Researcher: What is the starting design, and what is its target?

The target, a bacterial DUF433 domain-containing protein: MTSIVRIVHSDPDILGGTPVFVGTRVPIRTLLDYLETGDSLNVFLEHFPSVSREQAIAVTVISL

The starting nanobody: EVQLVESGGGLVQAGGSLRLSCAASGFTISDAIGYWYRQAPGKEREWVAAIGIGGRTLYADSVKGRFTISRDNSKNTVYLQMNSLKPEDTAVYYCNVGKILSLGELLLYWGQGTQVTVSS

Predicted starting complex, target first:
């Protein structure tokens, strides 16, 4: 069983082309900032509920 | 064709341990992200752990310190070592692997699942 998950994209009409999680206006940098300060993935997802867990995990483990 | 076969589930007493295996064929896991999810009856599927291509691991808070995800590229297999099991860990455990297709896209493959039952 397979599916394609869209994780990140840049759109000039969204925050000037800043990379965001697909379907949101949340920059992927925001997740990285949470993790760099020691906050958990769950804390990030609670604060930005428009981001799916699958999207956040993928960005985290791809070593961005 | 890609296949993922989970094994190692079963019935275990609380406090016990199990090691789940996810053997991949038709796909090389060294180029992929490995995942474990679980689903208890009547609940939504819950993410458990992930391991990245570079070996970085990430865990759900509910399993941190008890579960360890790992990968053996020579056996093309992803593992989940589960220690200090609790009744709330009872679920069907699913292996997923994700292939990076392009910047921003991930192709996910799912296994069929293996049952883990933890008795009190």
């Amino acid at each position: 069983m397979t599916s394609i998950v869209r994780i990140v994209h840049s759109d000039p009409d969204i925050l000037g082309g800043t990379p965001v999680f697909v379907g949101t206006r949340v920059p992927i940098r925001t997740l990285l900032d949470y993790l760099e300060t020691g906050d958990s993935l769950n804390v990030f997802l609670e604060h930005f509920p428009s981001v799916s867990r699958e999207q956040a995990i993928a960005v985290t483990v791809i070593s961005l | 064709e890609v296949q993922l076969v989970e094994s190692g589930g079963g019935l275990v007493q609380a406090g016990g341990s199990l090691r789940l295996s996810c053997a991949a064929s038709g796909f090389t896991i060294s180029d992929a992200i490995g995942y474990w999810y679980r689903q208890a009856p009547g609940k939504e599927r819950e993410w458990v752990a992930a391991i990245g291509i570079g070996g970085r691991t990430l865990y759900a808070d509910s399993v941190k310190g008890r579960f360890t995800i790992s990968r053996d590229n020579s056996k093309n297999t992803v593992y989940l070592q589960m220690n200090s099991l609790k009744p709330e860990d009872t679920a069907v455990y699913y292996c997923n692997v994700g292939k990076i297709l392009s910047l921003g896209e991930l192709l996910l493959y799912w296994g069929q699942g293996t049952q883990v039952t933890v008795s009190s």

Modeller: Structures and effects on binding here all come from prediction, so they are plausible guesses rather than measurements. Numbering is sequential along each chain, not by an antibody scheme.

The nanobody's CDR3 runs along the target's N-terminal strand, with G104, L106 and L108 forming backbone hydrogen bonds to target I7, V5 and S3. Binder I33, Y35, W47, L58 and I100 cover the target's C-terminal helix around I57, T60, V61 and I62. This design is the first template, the running best against which each variant is compared.

Researcher: In CDR3, L108 bonds to the backbone of target S3 and rests against V5. What does L108S do?

Modeller: Computed binding goes up, and this becomes the template. Serine keeps the backbone bond but gives up V5, while binder I33 gains target A58 and binder L107 gains target T2. A small shift in seating may be involved, but the contacts give no clear reason to prefer serine.

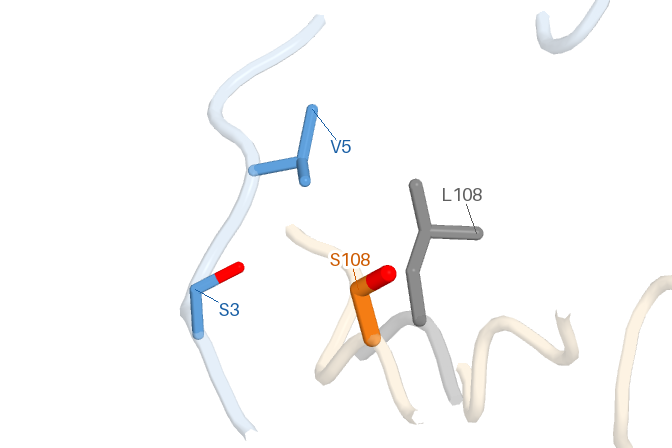
L108S is shown beside target S3 and V5, with the old side chain gray, the new one orange and target residues blue. The close-ups each come from a single predicted structure, whose polar contacts are dashed; some don't hold up in repeat predictions, and the text doesn't count them.

Researcher: R56 in CDR2 now touches target L64 and hydrogen-bonds to its backbone. How about R56T?

Modeller: It is a better predicted binder and is carried forward. Threonine keeps both interactions and adds target V61. Its short, branched side chain probably suits this nonpolar patch while still offering a hydrogen bond.

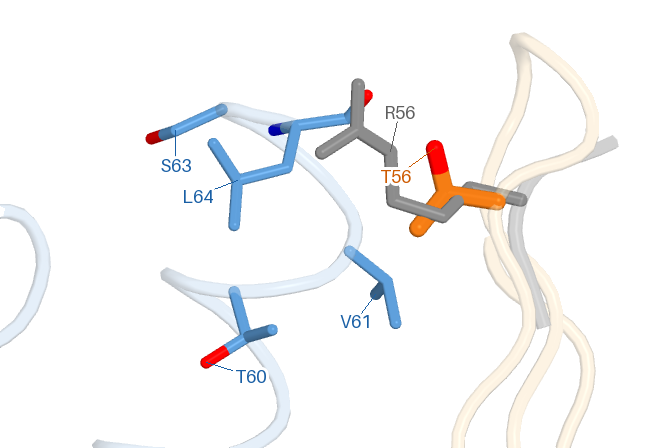
R56T is shown with target T60, V61, S63 and L64.

Researcher: What about I33L+S108N? I33 in CDR1 meets target A58, V61 and I62, and S108 pairs with target S3.

Modeller: Predicted binding is reduced. N108 keeps the backbone bond, but L33 loses target A58, and binder L101 loses target I4. Leucine may fit the helix less well, though neither mutation can be blamed alone.

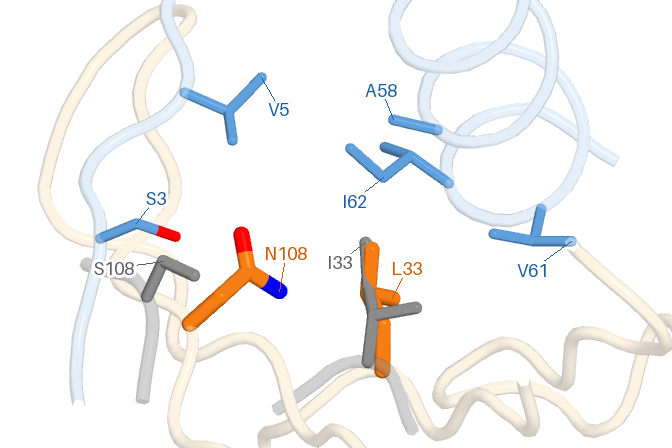
I33L+S108N is shown with target S3, V5, A58, V61 and I62.

Researcher: G52 in CDR2 just grazes target V61. What happens with G52K?

Modeller: It is predicted to be severely damaging. The complex has no reliable placement, so new contacts cannot be read. A long, charged side chain probably finds no room beside the helix.

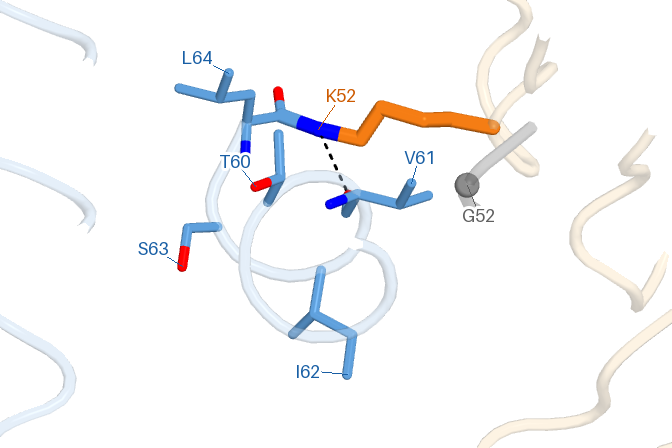
G52K is shown near target residues T60 through L64.

Researcher: And S108L, restoring leucine where serine makes only the backbone bond to target S3?

Modeller: Predicted binding is essentially unchanged, and the template keeps serine. Leucine holds the bond and regains target V5. With the two residues level in this background, the earlier gain is no general rule: the backbone pairing seems to matter more than the side chain.

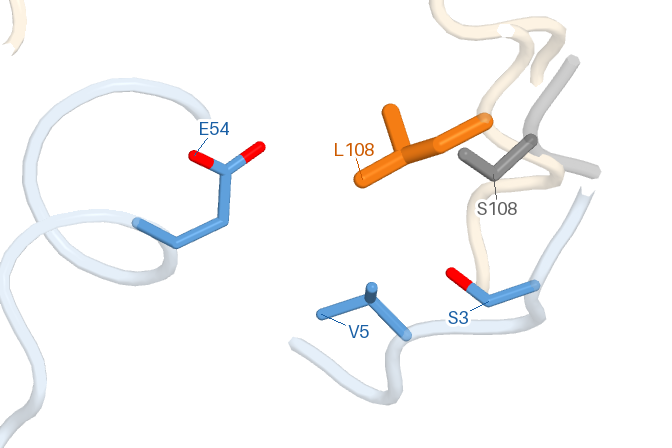
S108L is shown with target S3, V5 and E54.

Researcher: A50 in CDR2 lightly touches target I57 and V61. How does A50F fare?

Modeller: Computed binding falls sharply, and the nanobody has no dependable position on the target. Alanine already reaches the helix, so an aromatic ring probably crowds it.

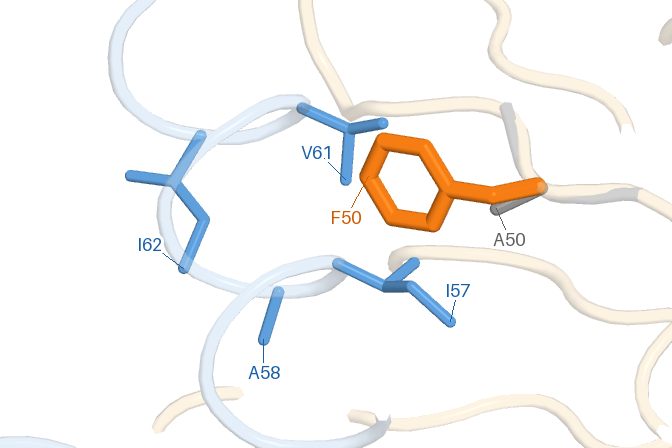
A50F, laid onto the template's pose, is shown with target I57, A58, V61 and I62.

Researcher: L106 in CDR3 pairs with the backbone of target V5 and leans on I7. What about L106F?

Modeller: This is a much poorer predicted binder, with an uncertain binding arrangement. Phenylalanine is also hydrophobic, so the likely problem is the size and shape of its rigid ring.

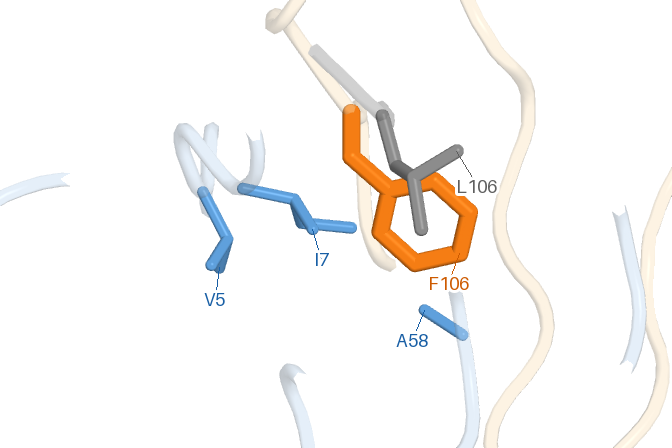
L106F is shown with target V5, I7 and A58.

Researcher: G104 in CDR3 makes backbone bonds with target I7 and V8. What does G104A change?

Modeller: Computed binding goes down. Alanine keeps the bond to I7 but loses the one to V8. Glycine may permit a backbone shape or close approach that even a methyl group hinders.

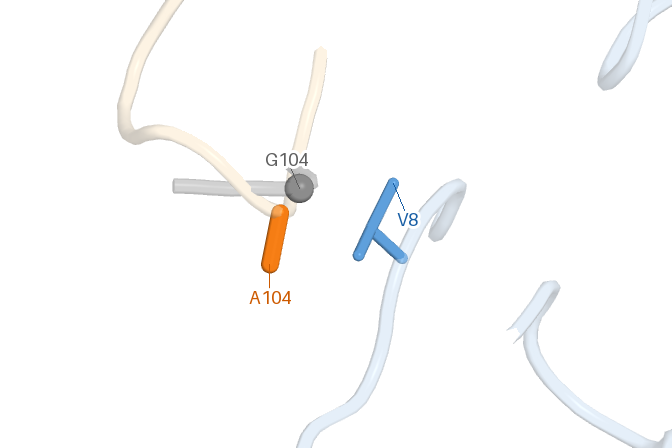
G104A is shown beside target V8.

Researcher: L107 in CDR3 only brushes target T2, S3 and I4. And L107A?

Modeller: It is predicted to be tolerated, with no gain, so leucine stays. Alanine still skims S3 and I4, while binder L101 loses target I4. Those contacts apparently contribute little here.

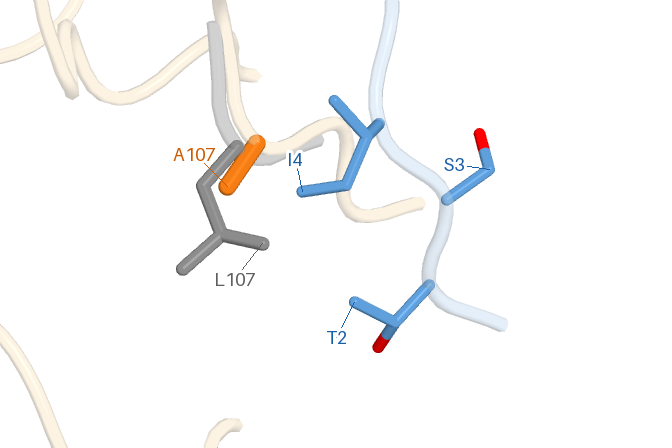
L107A is shown with target T2, S3 and I4.

Researcher: I100 in CDR3 has a faint contact with target I62. What follows from I100V?

Modeller: Computed binding stays about level, and the template stands. Valine makes no consistent target contact, and binder L101 again loses target I4. The isoleucine contact was presumably too marginal to be missed.

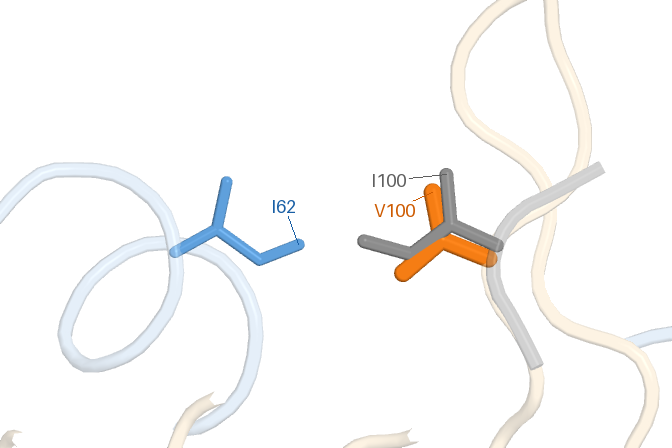
I100V is shown beside target I62.

Researcher: Y35, by CDR1, lies against target I57. How does Y35M compare?

Modeller: It is a poorer predicted binder. Methionine hardly reaches I57, suggesting that the broad tyrosine ring covers this hydrophobic residue better than a slim, flexible chain.

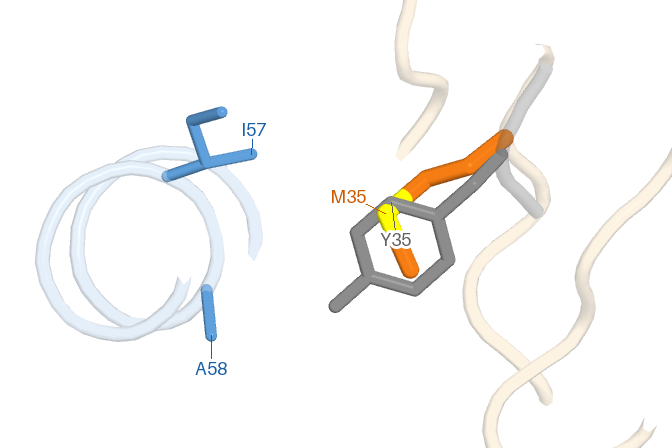
Y35M is shown with target I57 and A58.

Researcher: Back at L106, with its bond to target V5 and contact with I7, what does L106D do?

Modeller: Predicted binding is greatly reduced. Aspartate keeps the backbone bond and touches V5, but loses I7, and binder L101 loses target I4. Placing a charge among nonpolar residues is probably costly. Together with phenylalanine, this suggests the site needs both hydrophobicity and the right shape.

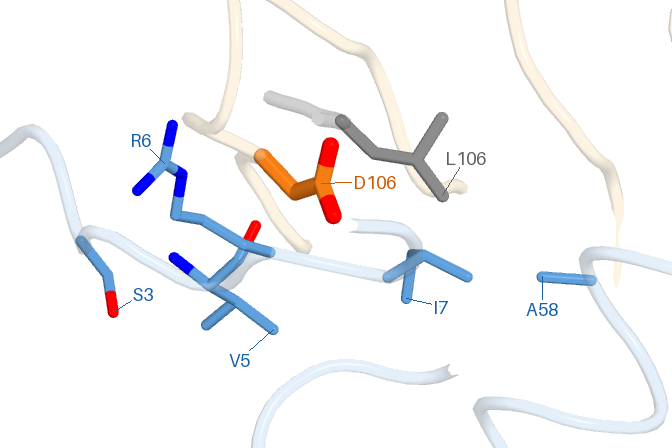
L106D is shown with target S3, V5, R6, I7 and A58.

Researcher: Y109, at the end of CDR3, sits against target T2. What about Y109L?

Modeller: Predicted binding is improved, making this the template. Leucine touches the same T2, so the contacts do not explain the gain. A smaller side chain may simply fit the strand's end more easily.

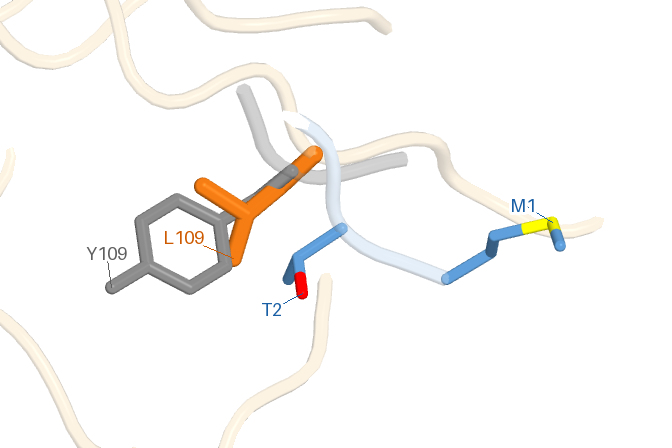
Y109L is shown with target M1 and T2.

Researcher: How does G54R+L103G fare? G54 in CDR2 has no lasting target contact, and L103 in CDR3 grazes target V8.

Modeller: The pair is predicted to be advantageous, and both are kept. R54 hydrogen-bonds to the backbone of target I62, G103 still grazes V8, and binder I100 settles against I62. Arginine may engage an exposed carbonyl at the helix end, and glycine may relax the loop, but their contributions cannot be separated.

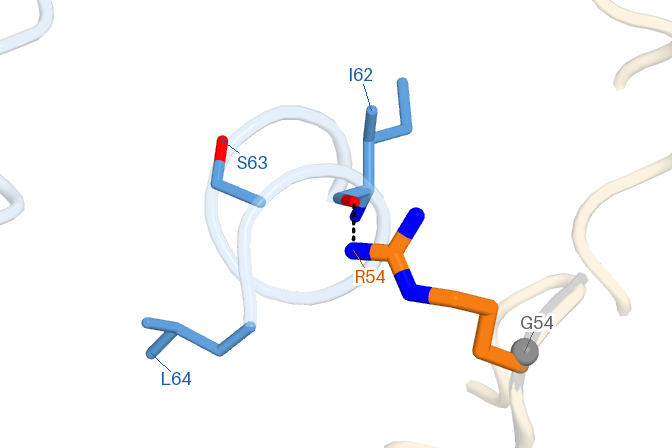
G54R, from the G54R+L103G variant, is shown with target I62, S63 and L64.

Researcher: L107 now rests against target I4. What happens with L107H?

Modeller: Computed binding drops. Histidine still meets I4, and binder S108 and W110 gain hydrogen bonds to target S3 and M1, respectively, but binder L109 loses target T2. Since alanine was tolerated, the polar ring may disturb the local fit; added hydrogen bonds do not guarantee a gain.

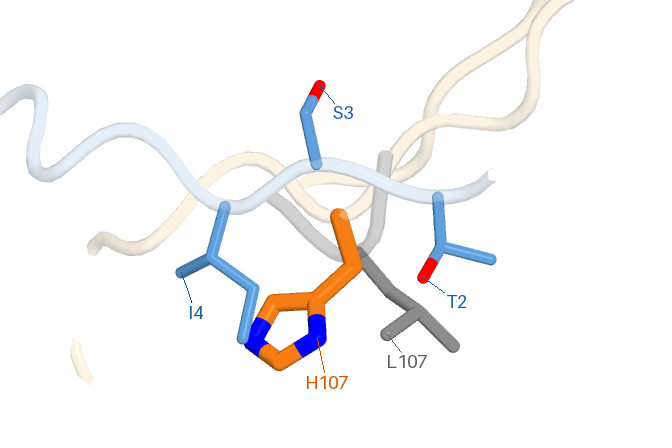
L107H is shown with target T2, S3 and I4.

Researcher: I53 in CDR2 makes no regular contact with the target. And I53P?

Modeller: The result is a better predicted binder, which becomes the template. Proline only just touches target V61, which hardly explains the gain. It may instead stiffen CDR2 in a shape that suits the helix.

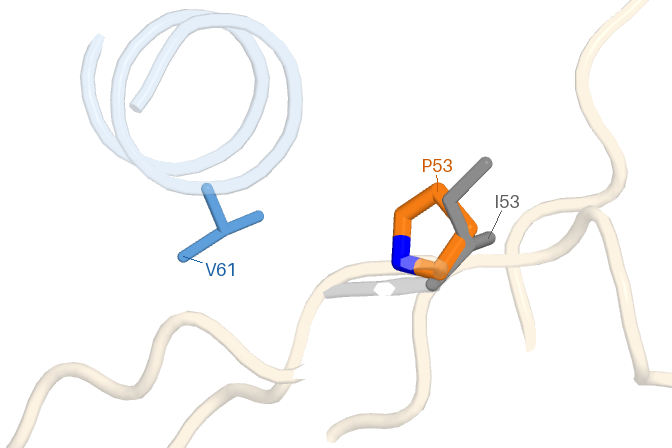
I53P is shown beside target V61.

Researcher: E105 in CDR3 lies against target I4 and R6. What does E105M do?

Modeller: Predicted binding is about the same, so glutamate stays. Methionine touches both residues too. The starting design's salt bridge to target R6 is already absent from this template, so side-chain contact probably matters more here than charge.

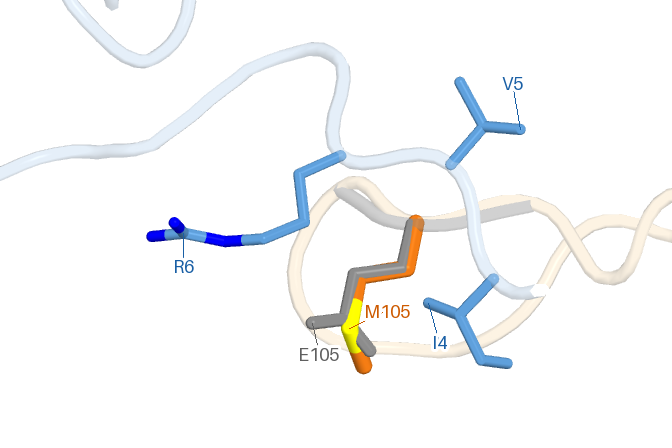
E105M is shown with target I4, V5 and R6.

Researcher: Which design is best overall?

Modeller: The template carrying I53P+G54R+R56T+L103G+L108S+Y109L. It is a far better predicted binder than the start, and its modelled interface is confident.

Its sequence: EVQLVESGGGLVQAGGSLRLSCAASGFTISDAIGYWYRQAPGKEREWVAAIGPRGTTLYADSVKGRFTISRDNSKNTVYLQMNSLKPEDTAVYYCNVGKILSGGELLSLWGQGTQVTVSS

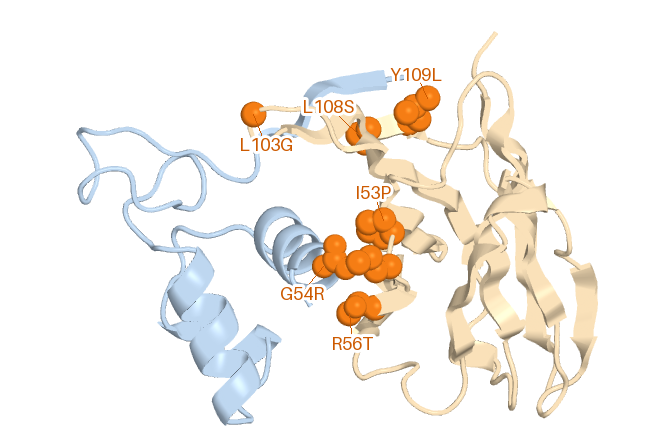
The final complex shows the target in pale blue, the binder in pale orange and side chains differing from the start as orange spheres.

Researcher: What does this target want from a binder?

Modeller: The predictions favor backbone pairing with its N-terminal strand, through binder positions 104, 106 and 108. They favor glycine at 104 and leucine at 106, against target I7, while 108 accepts serine or leucine. Leucine at 109 suits target T2, and 105 need not be charged.

On the helix, they favor hydrophobic cover from binder I33 and Y35, supported by W47 and L58, and a compact threonine at 56 against target V61 and L64. Proline at 53 is favored too, as is arginine at 54 when combined with glycine at 103.

They argue against bulk at binder positions 50 and 52, an aromatic ring or negative charge at 106, alanine at 104, methionine at 35 and histidine at 107.